# A minibinder interface on an oxidoreductase FAD/NAD(P)-binding domain

The target, an oxidoreductase FAD/NAD(P)-binding domain protein from Pseudomonadota: MLGEADANRRYVLIATGTGVTPYRAMLPQLAAQMRARGVEAVLLYGARSESELLYGAEFEAFAAAHAGFRFVPCFSRGARAQPRAHDRLGYVQTVLPELTPDPSGDIAYLCGNPNMVDQSFEALKLAGLPIQHIRREKYVSSR

The starting minibinder, 81 residues long: SDDEYDYYLKELRKNLDKLLKIVKKEIKEIEYEDDEDKFNHALDIMMMLAEFNPGRGPYMSEKVRERLRKEIRKELKKALK

The predicted pose of the binder on its target:
């Protein structure tokens, strides 16, 4: 039995640390979907500071090139030196409600530290997303 | 189900060289604490890429995920030796 094609209106991509790497790899496929069916995407990427924000310039450039893509870096230890209007302070799971998760239109991906993944998963479930629309992988830091 | 697993296994084998190339490139750009962390991250990247394919459809069941993870682990051990 083959799975059905996605019919969502938005991808909600949530990451901490190196959990962001799959999303970087997926950008060409997201661009193709934006062109094909007008889907949107938002990347909520948590880091303690700008120095820990992997691929930041690439995500900024992709957001500048694709109107349907939002990049929302979340800094837990204070604003970066040159703050952007799209920056947030705090943890991604604390910022997540600002995206107004939509059970009928969203597919969410959660990739990163276990606490972020668990807390974001519960928030999305409480917002009404079906479990099959919350895709997740927990990374365990080596120490 | 077995039908779901057969679908994902077929797709994995069809795309294996491409996925391995992507993963090898990505793990070169990250400084890992040890080889175990590097391997586990490579495995996680491949699992997310195998599951995430915009326009392909719904969530992979946990049983199918576990079976596919064992297959991907095998391929990664060969590729990252």
């Amino acid at each position: 039995m083959l799975g059905e094609a996605d019919a969502n209106r938005r991808y909600v991509l949530i990451a901490t640390g190196t959990g962001v790497t799959p999303y970087r790899a997926m950008l060409p496929q997201l661009a193709a979907q934006m062109r094909a069916r007008g889907v949107e995407a938002v990347l909520l990427y948590g880091a303690r500071s700008e120095s820990e924000l992997l691929y930041g310039a690439e995500f900024e450039a992709f957001a500048a090139a694709h109107a349907g893509f939002r990049f929302v870096p979340c800094f837990s230890r204070g604003a970066r030196a040159q703050p952007r209007a799209h920056d947030r302070l705090g943890y991604v799971q604390t910022v997540l409600p600002e995206l107004t998760p939509d059970p009928s239109g969203d597919i969410a991906y959660l990739c990163g530290n276990p606490n972020m993944v668990d807390q974001s998963f519960e928030a999305l479930k409480l917002a009404g997303l079906p479990i099959q629309h919350i895709r997740r992988e927990k990374y365990v830091s080596s120490r | 189900s077995d039908d779901e697993y057969d679908y994902y296994l077929k797709e994995l084998r069809k795309n294996l060289d491409k996925l391995l190339k992507i993963v090898k490139k990505e793990i070169k750009e990250i400084e890992y604490e040890d080889d175990e962390d590097k391997f586990n991250h490579a495995l996680d990247i491949m699992m997310m890429l195998a599951e995430f394919n915009p326009g392909r459809g719904p969530y992979m069941s946990e049983k199918v995920r576990e079976r596919l993870r064992k297959e991907i682990r095998k391929e990664l051990k060969k590729a990252l030796k």

The site combined a helical stretch of the target, including Thr18, Pro22 and Met26, with strands bearing Tyr109, Cys111, Arg135 and Glu137. The binder laid helix 2 across this surface, while helix 1 formed salt bridges with target Arg24 and helix 3 with target Glu137.

All structures and binding effects described here were computed, not measured in a laboratory. Each variant was built from, and compared with, the best design so far, called the reference.

## The end of helix 2 and its loop

The first variant had isoleucine in place of binder Pro54, which lay against target Tyr11, Gln29 and Gln33 and made a backbone hydrogen bond to Gln33. Its predicted hold on the target was stronger than the starting design's, and it became the reference. Ile54 itself made no lasting contact, but the binder shifted, bringing its Glu4, Tyr7 and Glu26 against target Leu2, Gly3 and Ala25. The gain may have come from this repositioning.

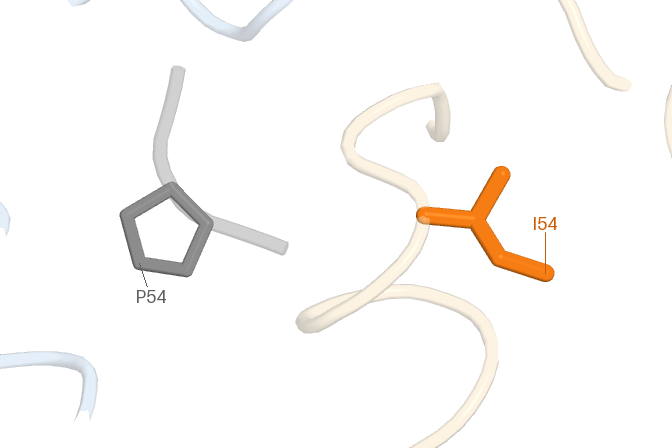
Isoleucine (orange) in place of binder Pro54 (gray), with the old binder laid onto the new pose; target residues, blue in other close-ups, are too distant to be drawn. The close-ups each come from a single predicted structure, whose polar contacts are dashed; the text follows the consensus of the predictions, so the two can differ.

Next came proline in place of binder Arg56 and glutamate in place of Pro58, two loop residues that only grazed the target around Arg135. This variant was expected to bind more strongly, and both swaps entered the reference. Pro56 rested on target Asn8, and the backbones of binder Gly55 and Glu58 hydrogen-bonded to target Arg135. Relocating the proline plausibly shaped the loop to meet that strand, although neither swap was tested alone.

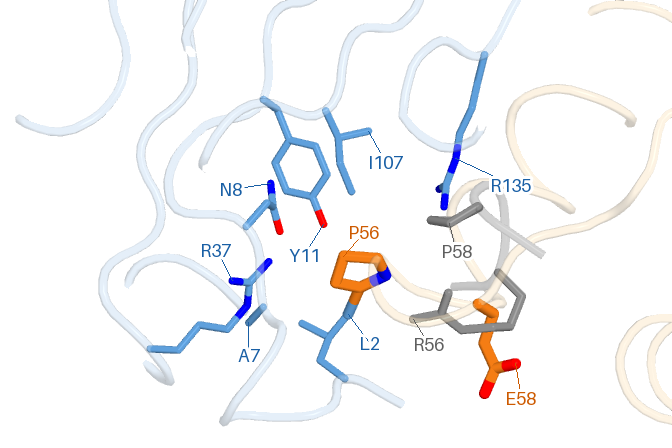
Proline in place of binder Arg56 and glutamate in place of Pro58, near target Asn8 and Arg135, with the old binder laid onto the new pose.

## Helix 2 and its flanks

Valine was tried in place of binder Leu49, which packed against target Ala25 and Met26. The modelled effect on binding was negative. Valine scarcely reached these residues, suggesting that it was too short for this nonpolar patch.

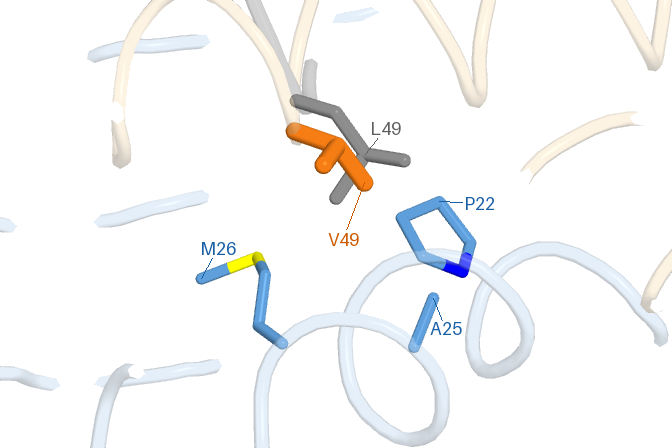
Valine in place of binder Leu49, beside target Pro22, Ala25 and Met26.

Another variant combined arginine in place of binder Tyr32, which brushed target Tyr139, with glutamate in place of binder Asp44, which sat near the likewise negative target Glu137. The pair was predicted to weaken binding greatly. Arg32 found no steady partner, Glu44 leaned on target Tyr139, and binder Glu33 lost its salt bridge to target Arg143. Glutamate preserved the potentially repulsive charge on a longer side chain, but either swap could have caused the loss.

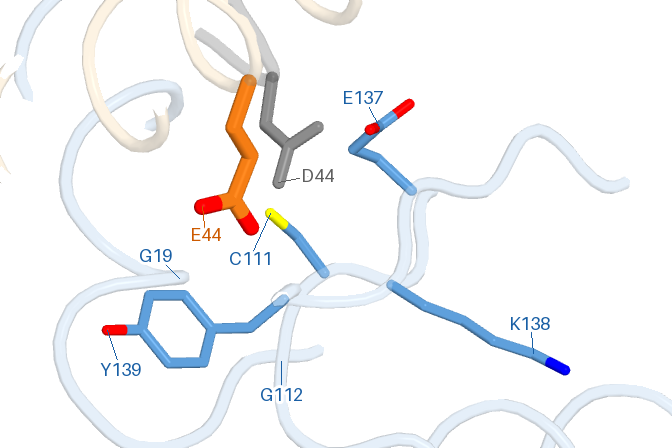
Glutamate in place of binder Asp44, near target Cys111, Glu137 and Tyr139.

Tyrosine went in place of binder Gly55, whose backbone bonded to target Arg135. With this swap, the binder was expected to grip far more loosely than the reference. It could not be placed reliably on the target. Glycine allows backbone angles that other residues resist, and the loop may have needed that freedom.

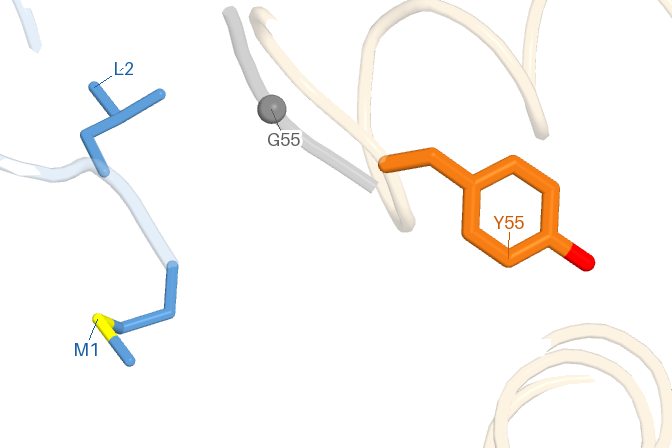
Tyrosine in place of binder Gly55, laid onto the reference pose near target Met1 and Leu2.

Phenylalanine in place of binder Ile45 was paired with leucine in place of Pro56. The isoleucine had touched target Thr21 and Pro22, and the proline target Asn8. The computed association was much weaker than in the reference, and no dependable binding arrangement emerged. Crowding by the ring and loosening of the loop were both possible causes.

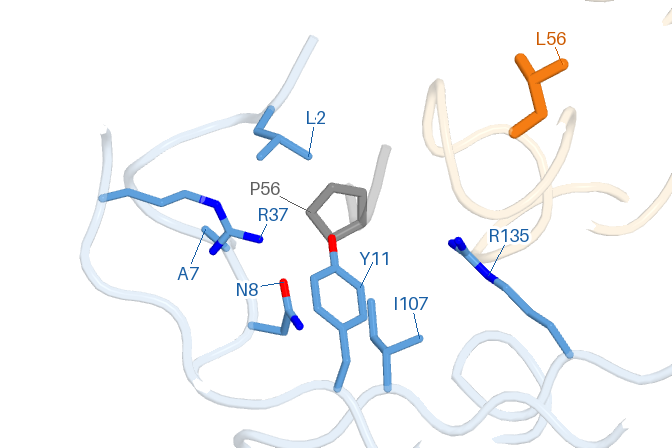
Leucine in place of binder Pro56, laid onto the reference pose near target Ala7, Asn8 and Tyr11.

The next variant carried lysine in place of binder Ile22 and phenylalanine in place of Tyr32, residues in faint contact with target Ala25 and Tyr139, respectively. It was predicted to bind less strongly. Lys22 hydrogen-bonded to target Gln29 and the Ala25 backbone, Phe32 made no steady contact, and binder Asp37 and Met47 lost contacts with target Ser142 and Glu137. The new hydrogen bonds apparently did not repay the losses.

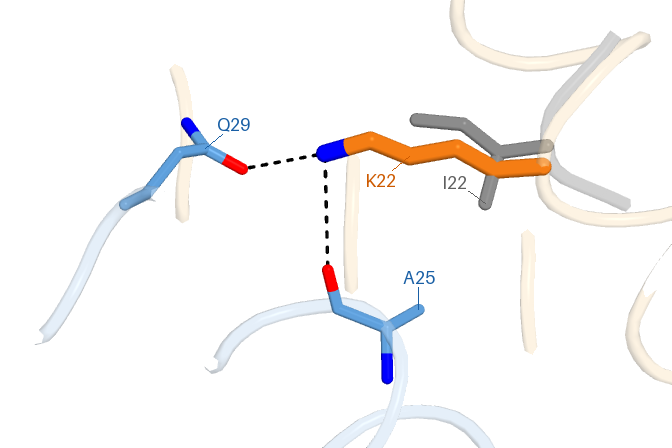
Lysine in place of binder Ile22, beside target Ala25 and Gln29.

Tyrosine in place of binder His41 came with glutamine in place of Asn53. The histidine had bonded to the backbone of target Thr18 and lain against Thr18, Thr21 and Tyr139; the asparagine had bonded to target Gln29. The predicted effect was strongly negative. Tyr41 kept the packing but bonded to Thr21 instead, while Gln53 hardly met Gln29. Losing the original hydrogen bonds may have mattered, though the swaps could not be judged separately.

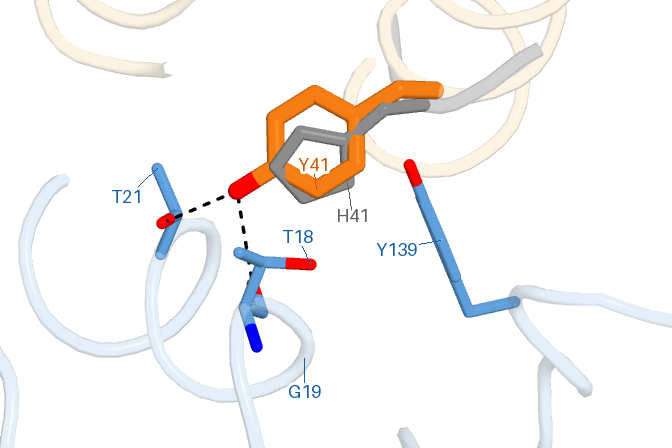
Tyrosine in place of binder His41, among target Thr18, Thr21 and Tyr139.

## The target-facing side of helix 2

Tyrosine was put in place of binder Met48, which nestled among target Pro22, Tyr23, Tyr109, Cys111 and Glu137. In the calculations, this swap weakened binding sharply and left the binder's position uncertain. A flexible methionine probably fitted between the target's helix and strands in a way that a rigid ring could not.

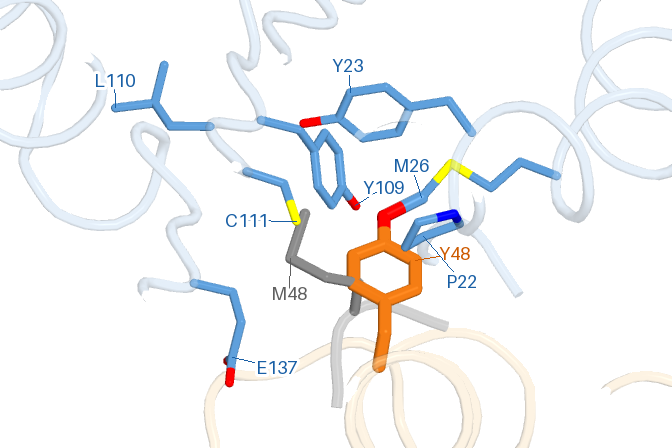
Tyrosine in place of binder Met48, laid onto the reference pose among target Pro22, Tyr23, Tyr109 and Cys111.

Asparagine in place of binder Leu49 changed the residue facing target Ala25 and Met26 again. Once this swap was made, the modelled grip was far looser than the reference's. Asn49 held no steady contact, the binder shifted, and its Gly55 lost the bond to target Arg135. Together with valine, this suggested that the position needed both reach and nonpolar character.

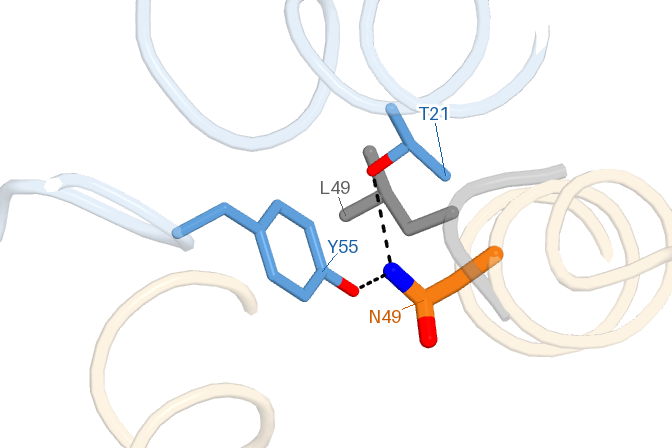
Asparagine in place of binder Leu49, with target Thr21 and Tyr55 drawn and the old binder laid onto the new pose.

Isoleucine went in place of binder Phe52, whose ring lay against target Tyr11, Met26, Gln29 and Tyr109. Predicted binding was much weaker than in the reference, with no trustworthy placement on the target. A smaller, branched side chain presumably could not reproduce the ring's broad contact.

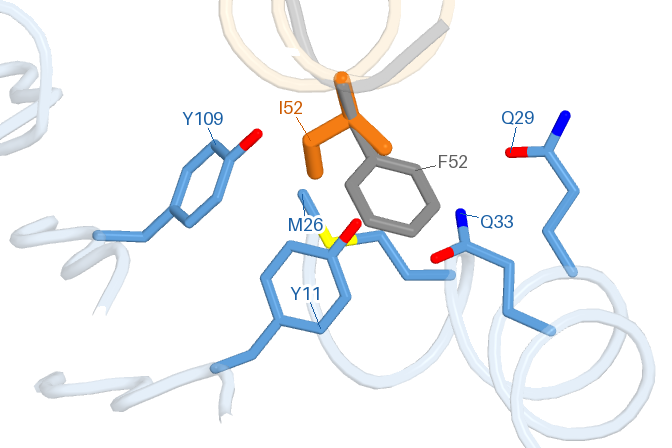
Isoleucine in place of binder Phe52, laid onto the reference pose near target Tyr11, Met26 and Tyr109.

Asparagine was then tried in place of binder His41, the neighbour of target Thr18, Thr21 and Tyr139. The variant was expected to bind about as strongly as the reference, which was retained. Asn41 kept the hydrogen bond to the Thr18 backbone and added one to Thr21, perhaps offsetting the lost ring packing.

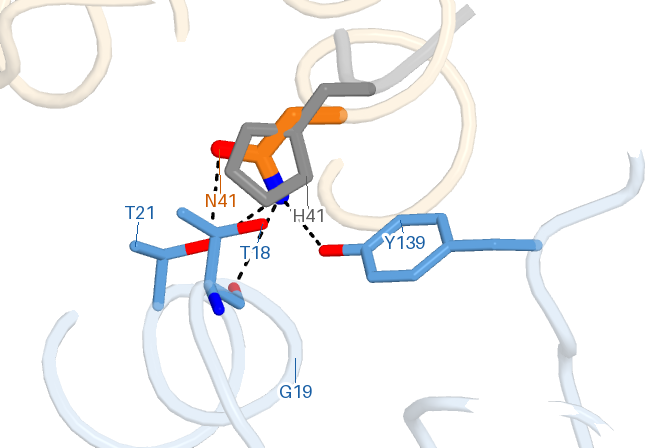
Asparagine in place of binder His41, among target Thr18, Thr21 and Tyr139.

Serine in place of binder Phe52 put a small polar group where the ring had met target Met26 and Tyr109. The computed effect on binding was severely negative. No well-defined complex resulted, probably because serine offered almost no nonpolar surface to cover this patch.

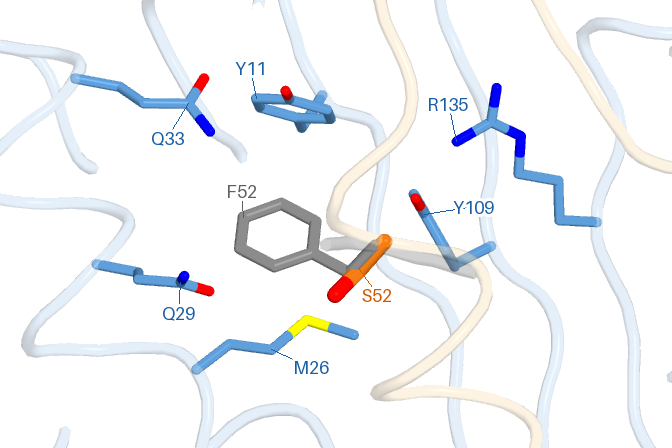
Serine in place of binder Phe52, laid onto the reference pose near target Tyr11, Met26 and Tyr109.

Tryptophan in place of binder Phe52 presented a larger ring to the same patch. It was predicted to weaken binding, though less than isoleucine or serine had. Trp52 kept target Met26 and Tyr109 but exchanged Tyr11 and Gln29 for Leu2 and Leu13. Aromatic character seemed to preserve part of the fit, with phenylalanine the better size.

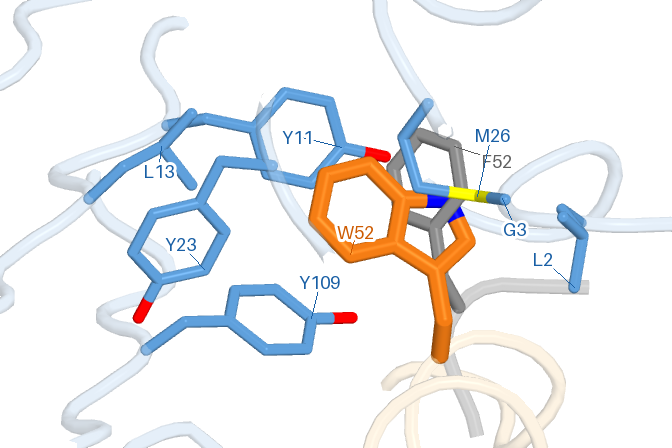
Tryptophan in place of binder Phe52, among target Leu2, Leu13, Met26 and Tyr109.

## Charged positions on helices 1 and 2

Arginine went in place of binder Lys18, which skimmed target Gln29. After this swap, the predicted grip was about as tight as before, and the reference stayed. Arginine also only skimmed Gln29, as might be expected of a similar side chain at the rim.

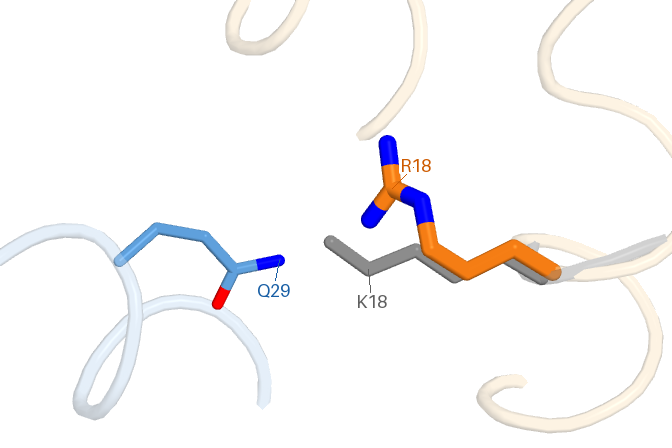
Arginine in place of binder Lys18, beside target Gln29.

Serine was tried in place of binder Asp44, the acidic neighbour of target Glu137. The modelled hold on the target was stronger than the reference's, and the swap was kept. Ser44 packed against Glu137 and hydrogen-bonded to it. A neutral hydroxyl probably replaced repulsion with attraction, which the earlier glutamate could not have done.

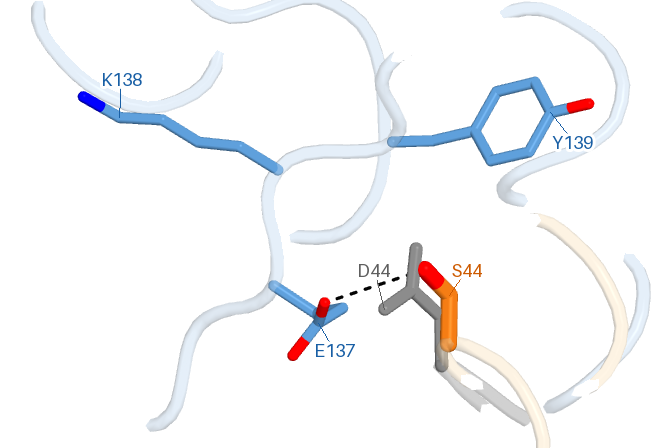
Serine in place of binder Asp44, near target Glu137, Lys138 and Tyr139.

## The whole interface

The best design overall carried Ser44, Ile54, Pro56 and Glu58. Its interface was modelled with confidence, and it was predicted to bind far better than the starting design.

Its sequence: SDDEYDYYLKELRKNLDKLLKIVKKEIKEIEYEDDEDKFNHALSIMMMLAEFNIGPGEYMSEKVRERLRKEIRKELKKALK

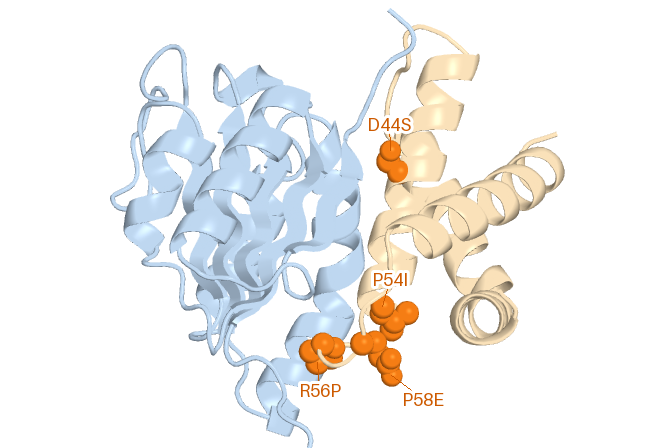
The final complex, with the target pale blue, the binder pale orange and the side chains that differ from the start as orange spheres.

The predictions favored a closely fitted nonpolar core on binder helix 2: flexible Met48 between target Pro22 and Tyr109, Leu49 reaching target Ala25 and Met26, and Phe52 against target Tyr11, Met26 and Tyr109. Around it, they favored a small neutral hydrogen-bond donor at binder position 44 and accepted histidine or asparagine at 41, bonded to the target's Thr18 backbone. The preferred binder loop followed Ile54 with Gly55, Pro56 and Glu58, offering its backbone to target Arg135. Salt bridges from binder Glu26 and Glu29 to target Arg24, and from binder Arg65 and Arg69 to target Glu137, remained but were never varied.

On the binder, the predictions argued against tyrosine at 48 or 55, shorter or polar side chains at 49, smaller or larger ones at 52, and a negative charge facing target Glu137.